A minibinder against a Lentisphaera glycoprotease-family protein

Our starting design is a 63-residue minibinder that lays a four-stranded sheet against helices of its target, a glycoprotease-family protein from Lentisphaera, or possibly one domain of it.

Here is the target: MIALLDTSTDTAVFALIKDGETLFHAEKTGRFGASVILPKMIESAREQGLHISEVQSWLVGKGPGSFTGTRVGIAFAHGISTGFGTLMKGCNSGFSFLEYAIKEKPDVQSIAVLHDGRRDEVIANTFELLEGQWTEKEIFICKIAEIAEKSSEYDALVSPMPEEKLAEVNSSIPLICDVKPHIQGLCLDGHAHPKDPSEEALSLQPIYVRPAVFVEPLKTRNPQI

And here is the starting binder: MLFVFVFVSKDGKPVIVKITKDEDGEVLEIEKSEEPQTISLEELKEEFKKEDENLEFFVFYNN

Backbone model:
Amino acid sequence: MIALLDTSTDTAVFALIKDGETLFHAEKTGRFGASVILPKMIESAREQGLHISEVQSWLVGKGPGSFTGTRVGIAFAHGISTGFGTLMKGCNSGFSFLEYAIKEKPDVQSIAVLHDGRRDEVIANTFELLEGQWTEKEIFICKIAEIAEKSSEYDALVSPMPEEKLAEVNSSIPLICDVKPHIQGLCLDGHAHPKDPSEEALSLQPIYVRPAVFVEPLKTRNPQI
Amino acid sequence: MLFVFVFVSKDGKPVIVKITKDEDGEVLEIEKSEEPQTISLEELKEEFKKEDENLEFFVFYNN
Repeated sequence: MIALLDTSTDTAVFALIKDGETLFHAEKTGRFGASVILPKMIESAREQGLHISEVQSWLVGKGPGSFTGTRVGIAFAHGISTGFGTLMKGCNSGFSFLEYAIKEKPDVQSIAVLHDGRRDEVIANTFELLEGQWTEKEIFICKIAEIAEKSSEYDALVSPMPEEKLAEVNSSIPLICDVKPHIQGLCLDGHAHPKDPSEEALSLQPIYVRPAVFVEPLKTRNPQI
Repeated sequence: MLFVFVFVSKDGKPVIVKITKDEDGEVLEIEKSEEPQTISLEELKEEFKKEDENLEFFVFYNN
């Protein structure tokens, strides 16, 4: 049995797969984030007789996406790996969006996934179909106003962002907005599953497009005495 | 706000993932640790509850 997890968007998604069949699927969009939602989804699976202790392999979204949300999902994965000894595979979270383009245009060979880059920017996460396998190509930041100029290199654009945030995009190719992660898409990642903790650690490295900026905490709350 | 995940193995030490959030829901800190097998889950929960009365505490078992 394989587990699929992604917390890189405002929608946490958890699924259990066996022999190509989805045995359990839960998703929740919410203010509380993955730290509250994950335990509840796992408890719901247990109530149906599906135990995470029986999972042989985990596929975990590592971004691009929410910095905070992705860290919670990866921290959970490390807890399972350390506590249960089950090795985890980190996957580019962009894989969970490819099926929307494939369904819209079955002959698609190149896809750009557009993640929220804050303000007037997106994080473009690009994929190509090479010898029957979807492969990561590039990750870069660009302004929303400039997407149409770059879009001619791709067969489709997919984004979890609201349509209104991408309204100024004058793309001549399909642009599919307002979509949630299709978690089974993580199975399209062709990288080998980690065989030891060293490979696991490399696999679970979060995808951050911008350098982390360390800022000393501001003392805006009441200090403790 | 404090969120604690505990991963319990049949033959191993309990593994703890501790997540600290501010009042806006932003993650301030994430820590992973292991506890001695001799500590009970009840004792562990009470220790974390001293840090935050509104503790969320979740336990996951390996059969």

The binder's first and fourth strands meet the target from S35 to I52 and from F76 to F84, while its middle strands and a loop follow the stretch from T68 to G83. All structures and outcomes here are computed, not measured. Each variant changes the binder and is compared with the baseline, the best design so far.

We begin with F58N, where the phenylalanine rests against the target's P39. Predicted affinity improves, and this becomes the baseline. Asparagine still meets P39, the binder shifts, and its I39 reaches the target's I225. Perhaps the smaller side chain lets the sheet settle better.

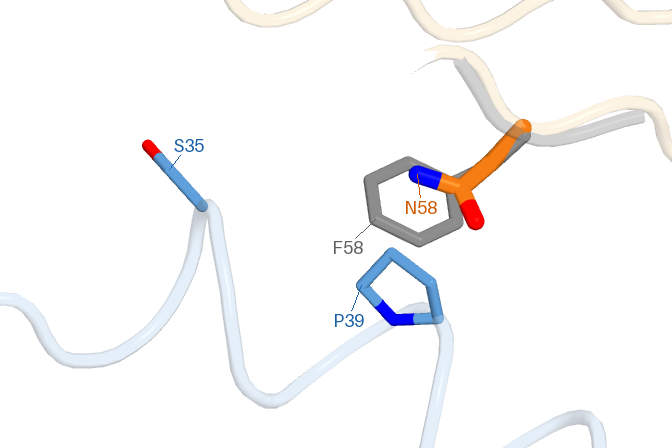
F58N beside the target's S35 and P39, with the old side chain gray, the new one orange and target residues blue. Here and below, any dashes link polar atoms that lie close in one sampled model; the discussion ignores those that don't recur across predictions.

Next is Y61L+N62A. The tyrosine grazes the target's S53 and F84, and the asparagine lies against F84. The result is likely a poorer binder. Both replacements keep those contacts, and the target's I225 trades the binder's I39 for I30 and K32. None of this clearly explains the loss.

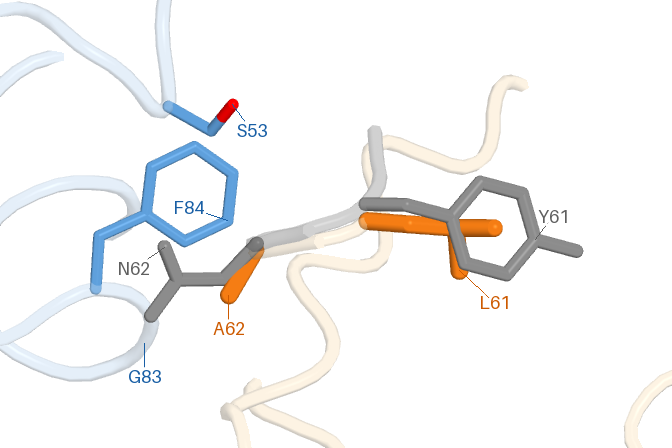
Y61L+N62A near the target's S53, G83 and F84.

F7N replaces a ring nestled among the target's F76, G79, I80 and F84. Binding is expected to fall sharply. The binder can no longer be placed reliably. Glycine leaves room on a helix surface for a ring to lie close, and a small polar amide probably cannot cover this greasy patch.

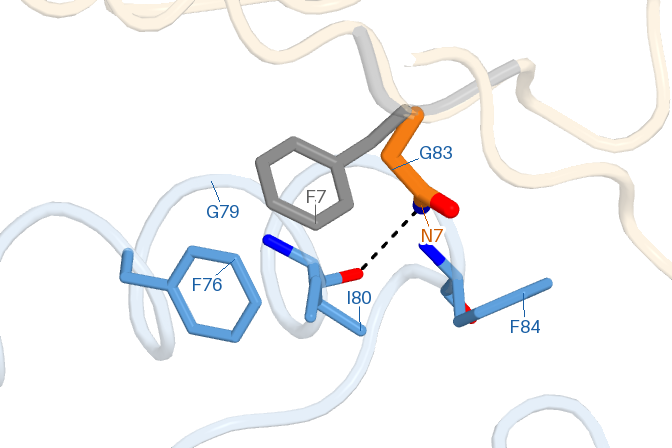
F7N by the target's F76, G79, I80, G83 and F84.

In F5K+I16V, the phenylalanine touches the target's S35, P39 and F76, while the isoleucine has no lasting contact. The pair seems very unfavorable to predicted binding, and no dependable pose emerges. Burying a lysine's charge is the natural suspect, though I16V could contribute.

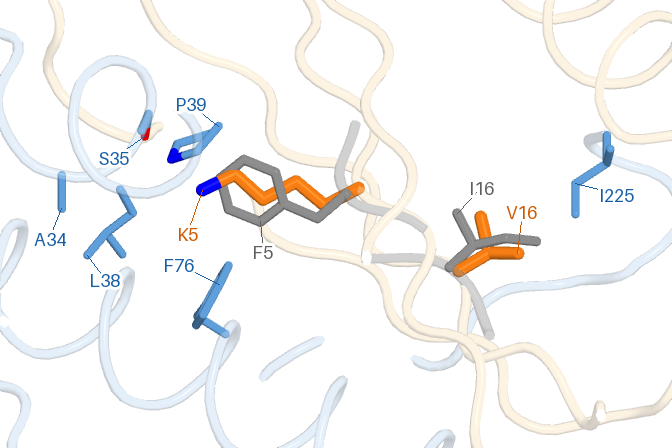
F5K+I16V laid onto the earlier pose, near the target's S35, P39 and F76.

N58E revisits the asparagine against the target's P39. With it, the modelled binder grips worse. Glutamate keeps that contact, but the binder's I39 loses the target's I225. A charge may suit the nonpolar proline less well than a short, neutral amide does.

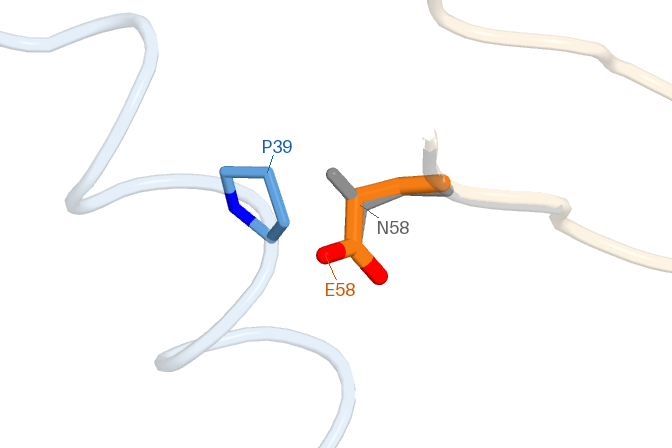
N58E beside the target's P39.

F7V+I19V shrinks both the ring on the target's F76 to F84 patch and an isoleucine touching the target's V72. Predicted affinity is much worse, and the binder's placement is uncertain. Valine is hydrophobic, so size may matter at position 7 too, although the second substitution clouds that reading.

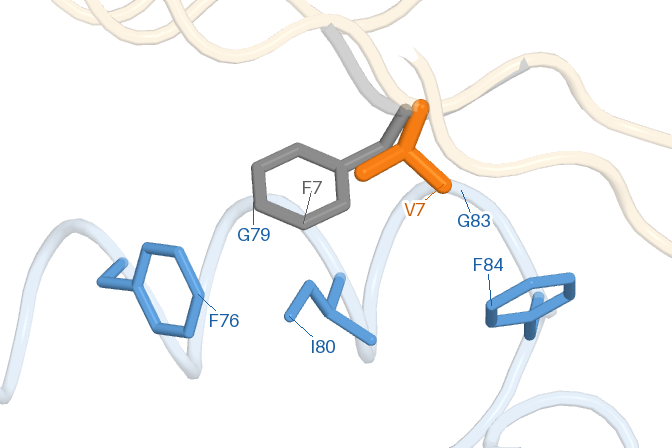
F7V against the target's F76, G79, I80 and F84.

V17F enlarges a valine that sits on the target's A75. This is likely a far poorer binder. The ring adds the target's H78 and G79, but the pose shifts, and the binder's V15, K32 and I39 lose the target's G83, H78 and I225, respectively. The extra bulk seems to wedge its neighbors away.

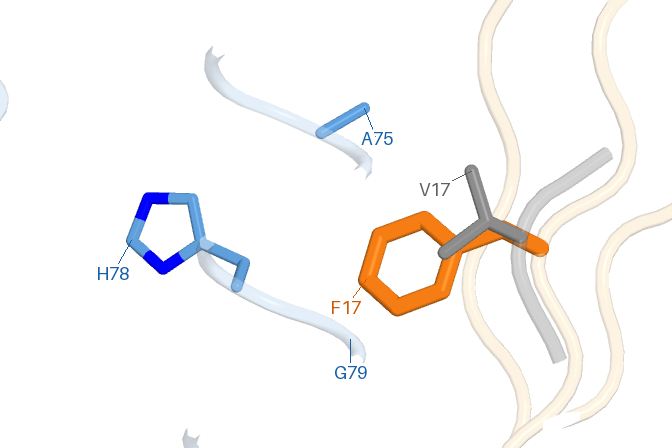
V17F against the target's A75, H78 and G79.

E26Y+F48A changes a loop glutamate hydrogen-bonded to the target's T68 and a helix phenylalanine with no regular target contact. Expected binding drops steeply, with no trustworthy pose. Tyrosine may fit the loop badly, or alanine may hollow out the binder's own core, and we cannot separate the two.

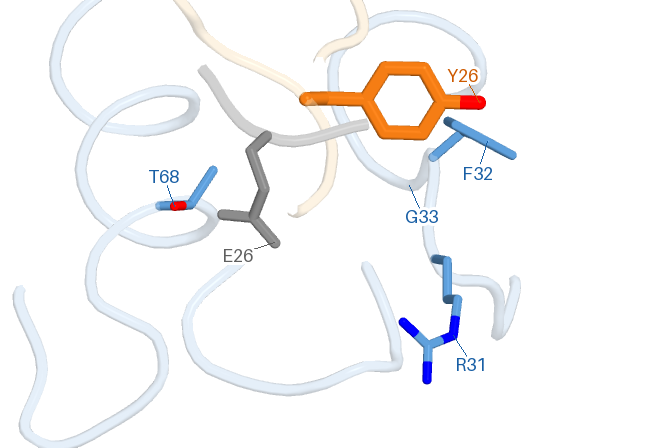
E26Y laid onto the earlier pose, near the target's R31, F32, G33 and T68.

F7S+N62M replaces two residues that both touch the target's F84. Together they appear highly unfavorable to predicted binding. Again the pose is unresolved. Losing the ring could suffice, given F7N, so we learn little about methionine.

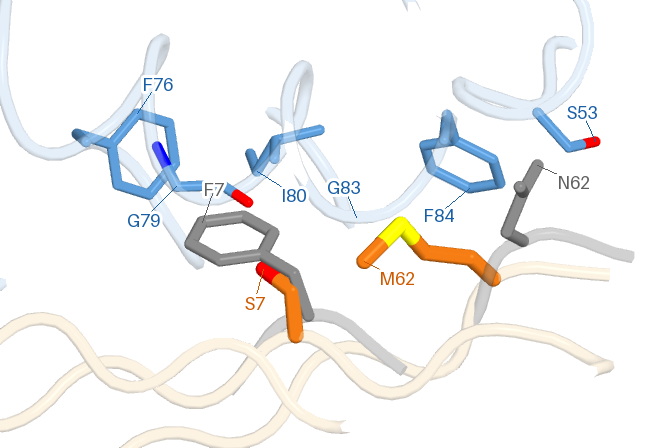
F7S+N62M around the target's S53, F76, I80 and F84.

Now take F5W+E34T. The phenylalanine meets the target's S35, P39 and F76, and the glutamate just brushes T82. The modelled grip is better, and both substitutions enter the baseline. Tryptophan keeps the old partners and adds V72, while threonine remains marginal. As the pose shifts, the binder's V17, I19 and I39 release the target's A75, V72 and I225. The broader ring plausibly fills the space between helices better, though it is not tested alone.

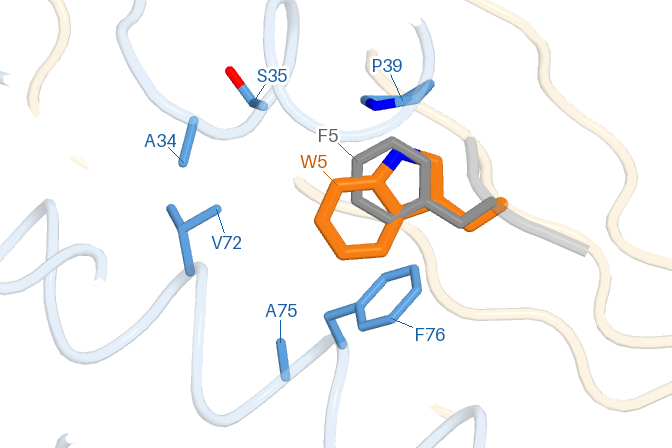
F5W among the target's S35, P39, V72, A75 and F76.

In F60L+N63L, the ring spans the target's P39, I42, I52 and F76, and the terminal asparagine's backbone hydrogen-bonds to S53. Predicted affinity worsens greatly. L60 retains only P39, and the binder's F7, V15 and E26 lose the target's F84, G83 and T68. New hydrogen bonds, including those from L63's backbone to the target's H51 and I52, do not compensate. Leucine at 60 probably leaves the pocket underfilled, though either substitution could contribute.

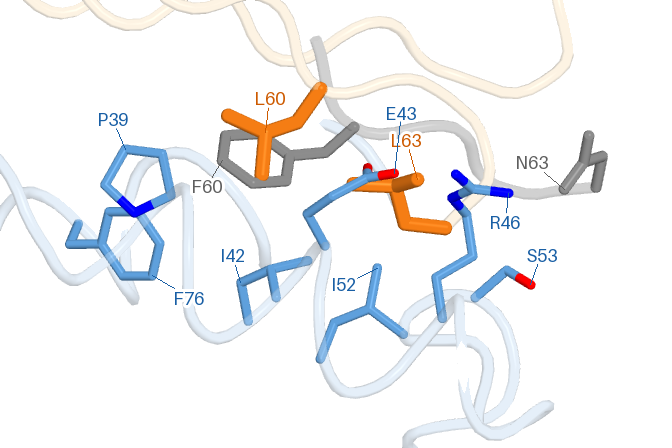
F60L+N63L near the target's P39, I42, I52, S53 and F76.

F7D+F60Y alters the two rings that flank the target's F76. It is likely a much poorer binder, with no settled position on the target. Aspartate puts charge on a nonpolar patch, which alone could explain this, so tyrosine at 60 remains an open question.

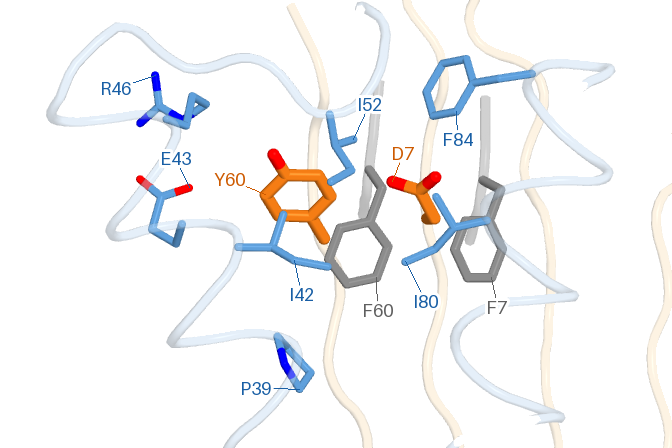
F7D+F60Y near the target's P39, I42, I52, I80 and F84.

T34L swaps a threonine that only skims the target's T82. Binding is expected to decrease. Leucine finds no stable partner, although the binder's W5 gains the target's A75. The contacts offer little explanation, but threonine's general preference for strands may matter.

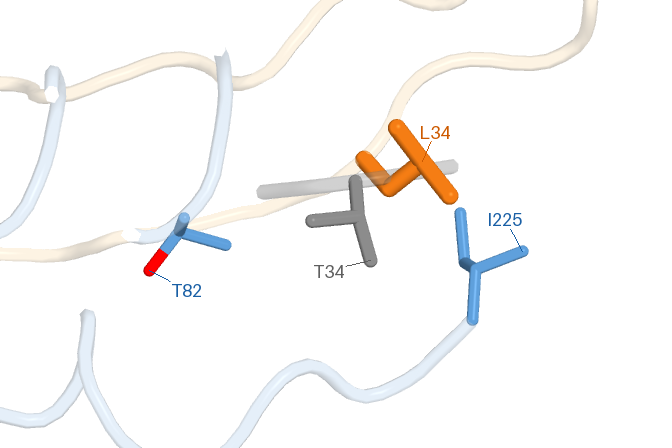
T34L near the target's T82 and I225.

F3Y+S9N changes a ring on the target's S35 and V36 and a serine at the fringe of G83. The combination seems unfavorable to predicted binding. Both positions keep their contacts, but the binder's K32 loses its hydrogen bond to the target's T82. That may be the cost, whichever substitution causes it.

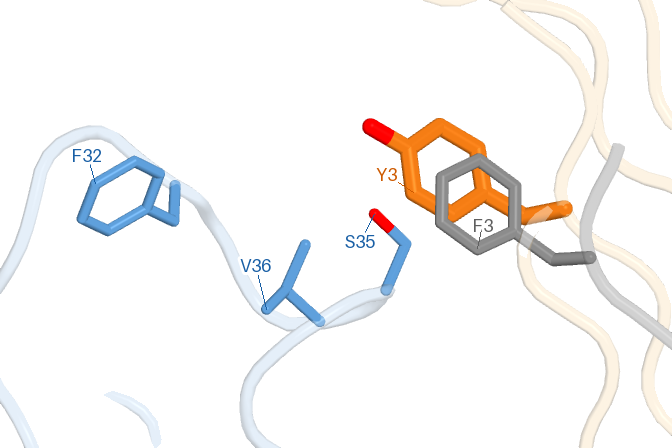
F3Y beside the target's F32, S35 and V36.

E26T shortens the glutamate that hydrogen-bonds to the target's T68. The modelled grip is about the same, and the baseline stays. Threonine hardly reaches T68, so that exposed bond is probably worth little, and its loss alone is unlikely to explain E26Y+F48A.

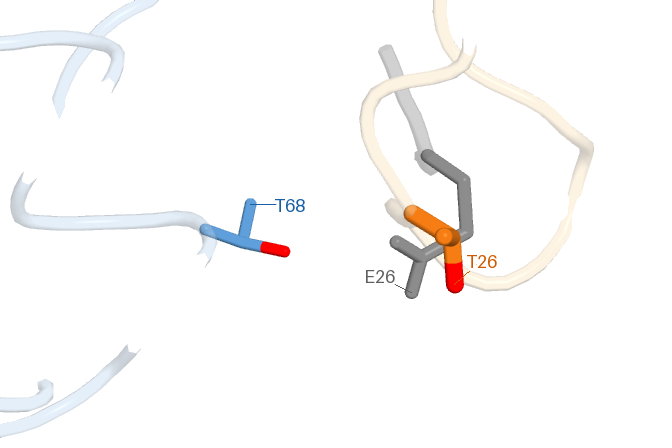
E26T beside the target's T68.

P14I+L28I changes two strand residues, neither in sustained contact with the target. Predicted affinity improves, and both are kept. The isoleucines also stay off the target, but the binder's S9 now rests on the target's G83. Isoleucine favors strands and, unlike proline, has a backbone NH, so a more regular sheet may be responsible.

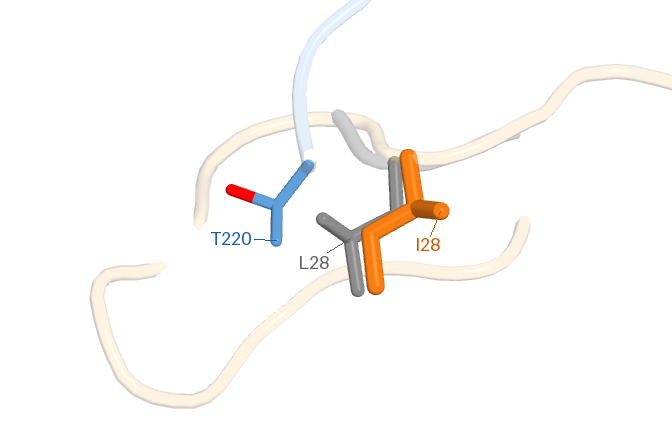
L28I near the target's T220.

The best design overall carries F58N+F5W+E34T+P14I+L28I. It is predicted to bind far better than the start, and its interface is modelled with confidence.

Its sequence is: MLFVWVFVSKDGKIVIVKITKDEDGEVIEIEKSTEPQTISLEELKEEFKKEDENLEFNVFYNN

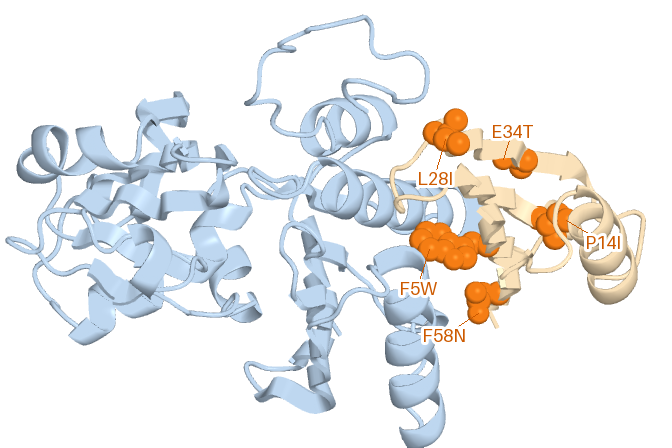
The final complex, with the target pale blue, the binder pale orange and side chains that differ from the start as orange spheres.

So what does this target want? The predictions favor a cluster of aromatic rings around its F76: the binder's F7 over G79, I80 and F84, W5 between P39 and V72, and F60 against I42 and I52. Beside them, the binder's F3 covers the target's S35 and V36. At the edges, the predictions favor a small side chain at binder position 17, a neutral asparagine at 58, K32 bonded to the target's T82, and strand-friendly residues at 14, 28 and 34, while 26 accepts glutamate or threonine. They argue against shrinking the central rings, putting charge in their place, or crowding the target's A75 with a bulky residue at 17.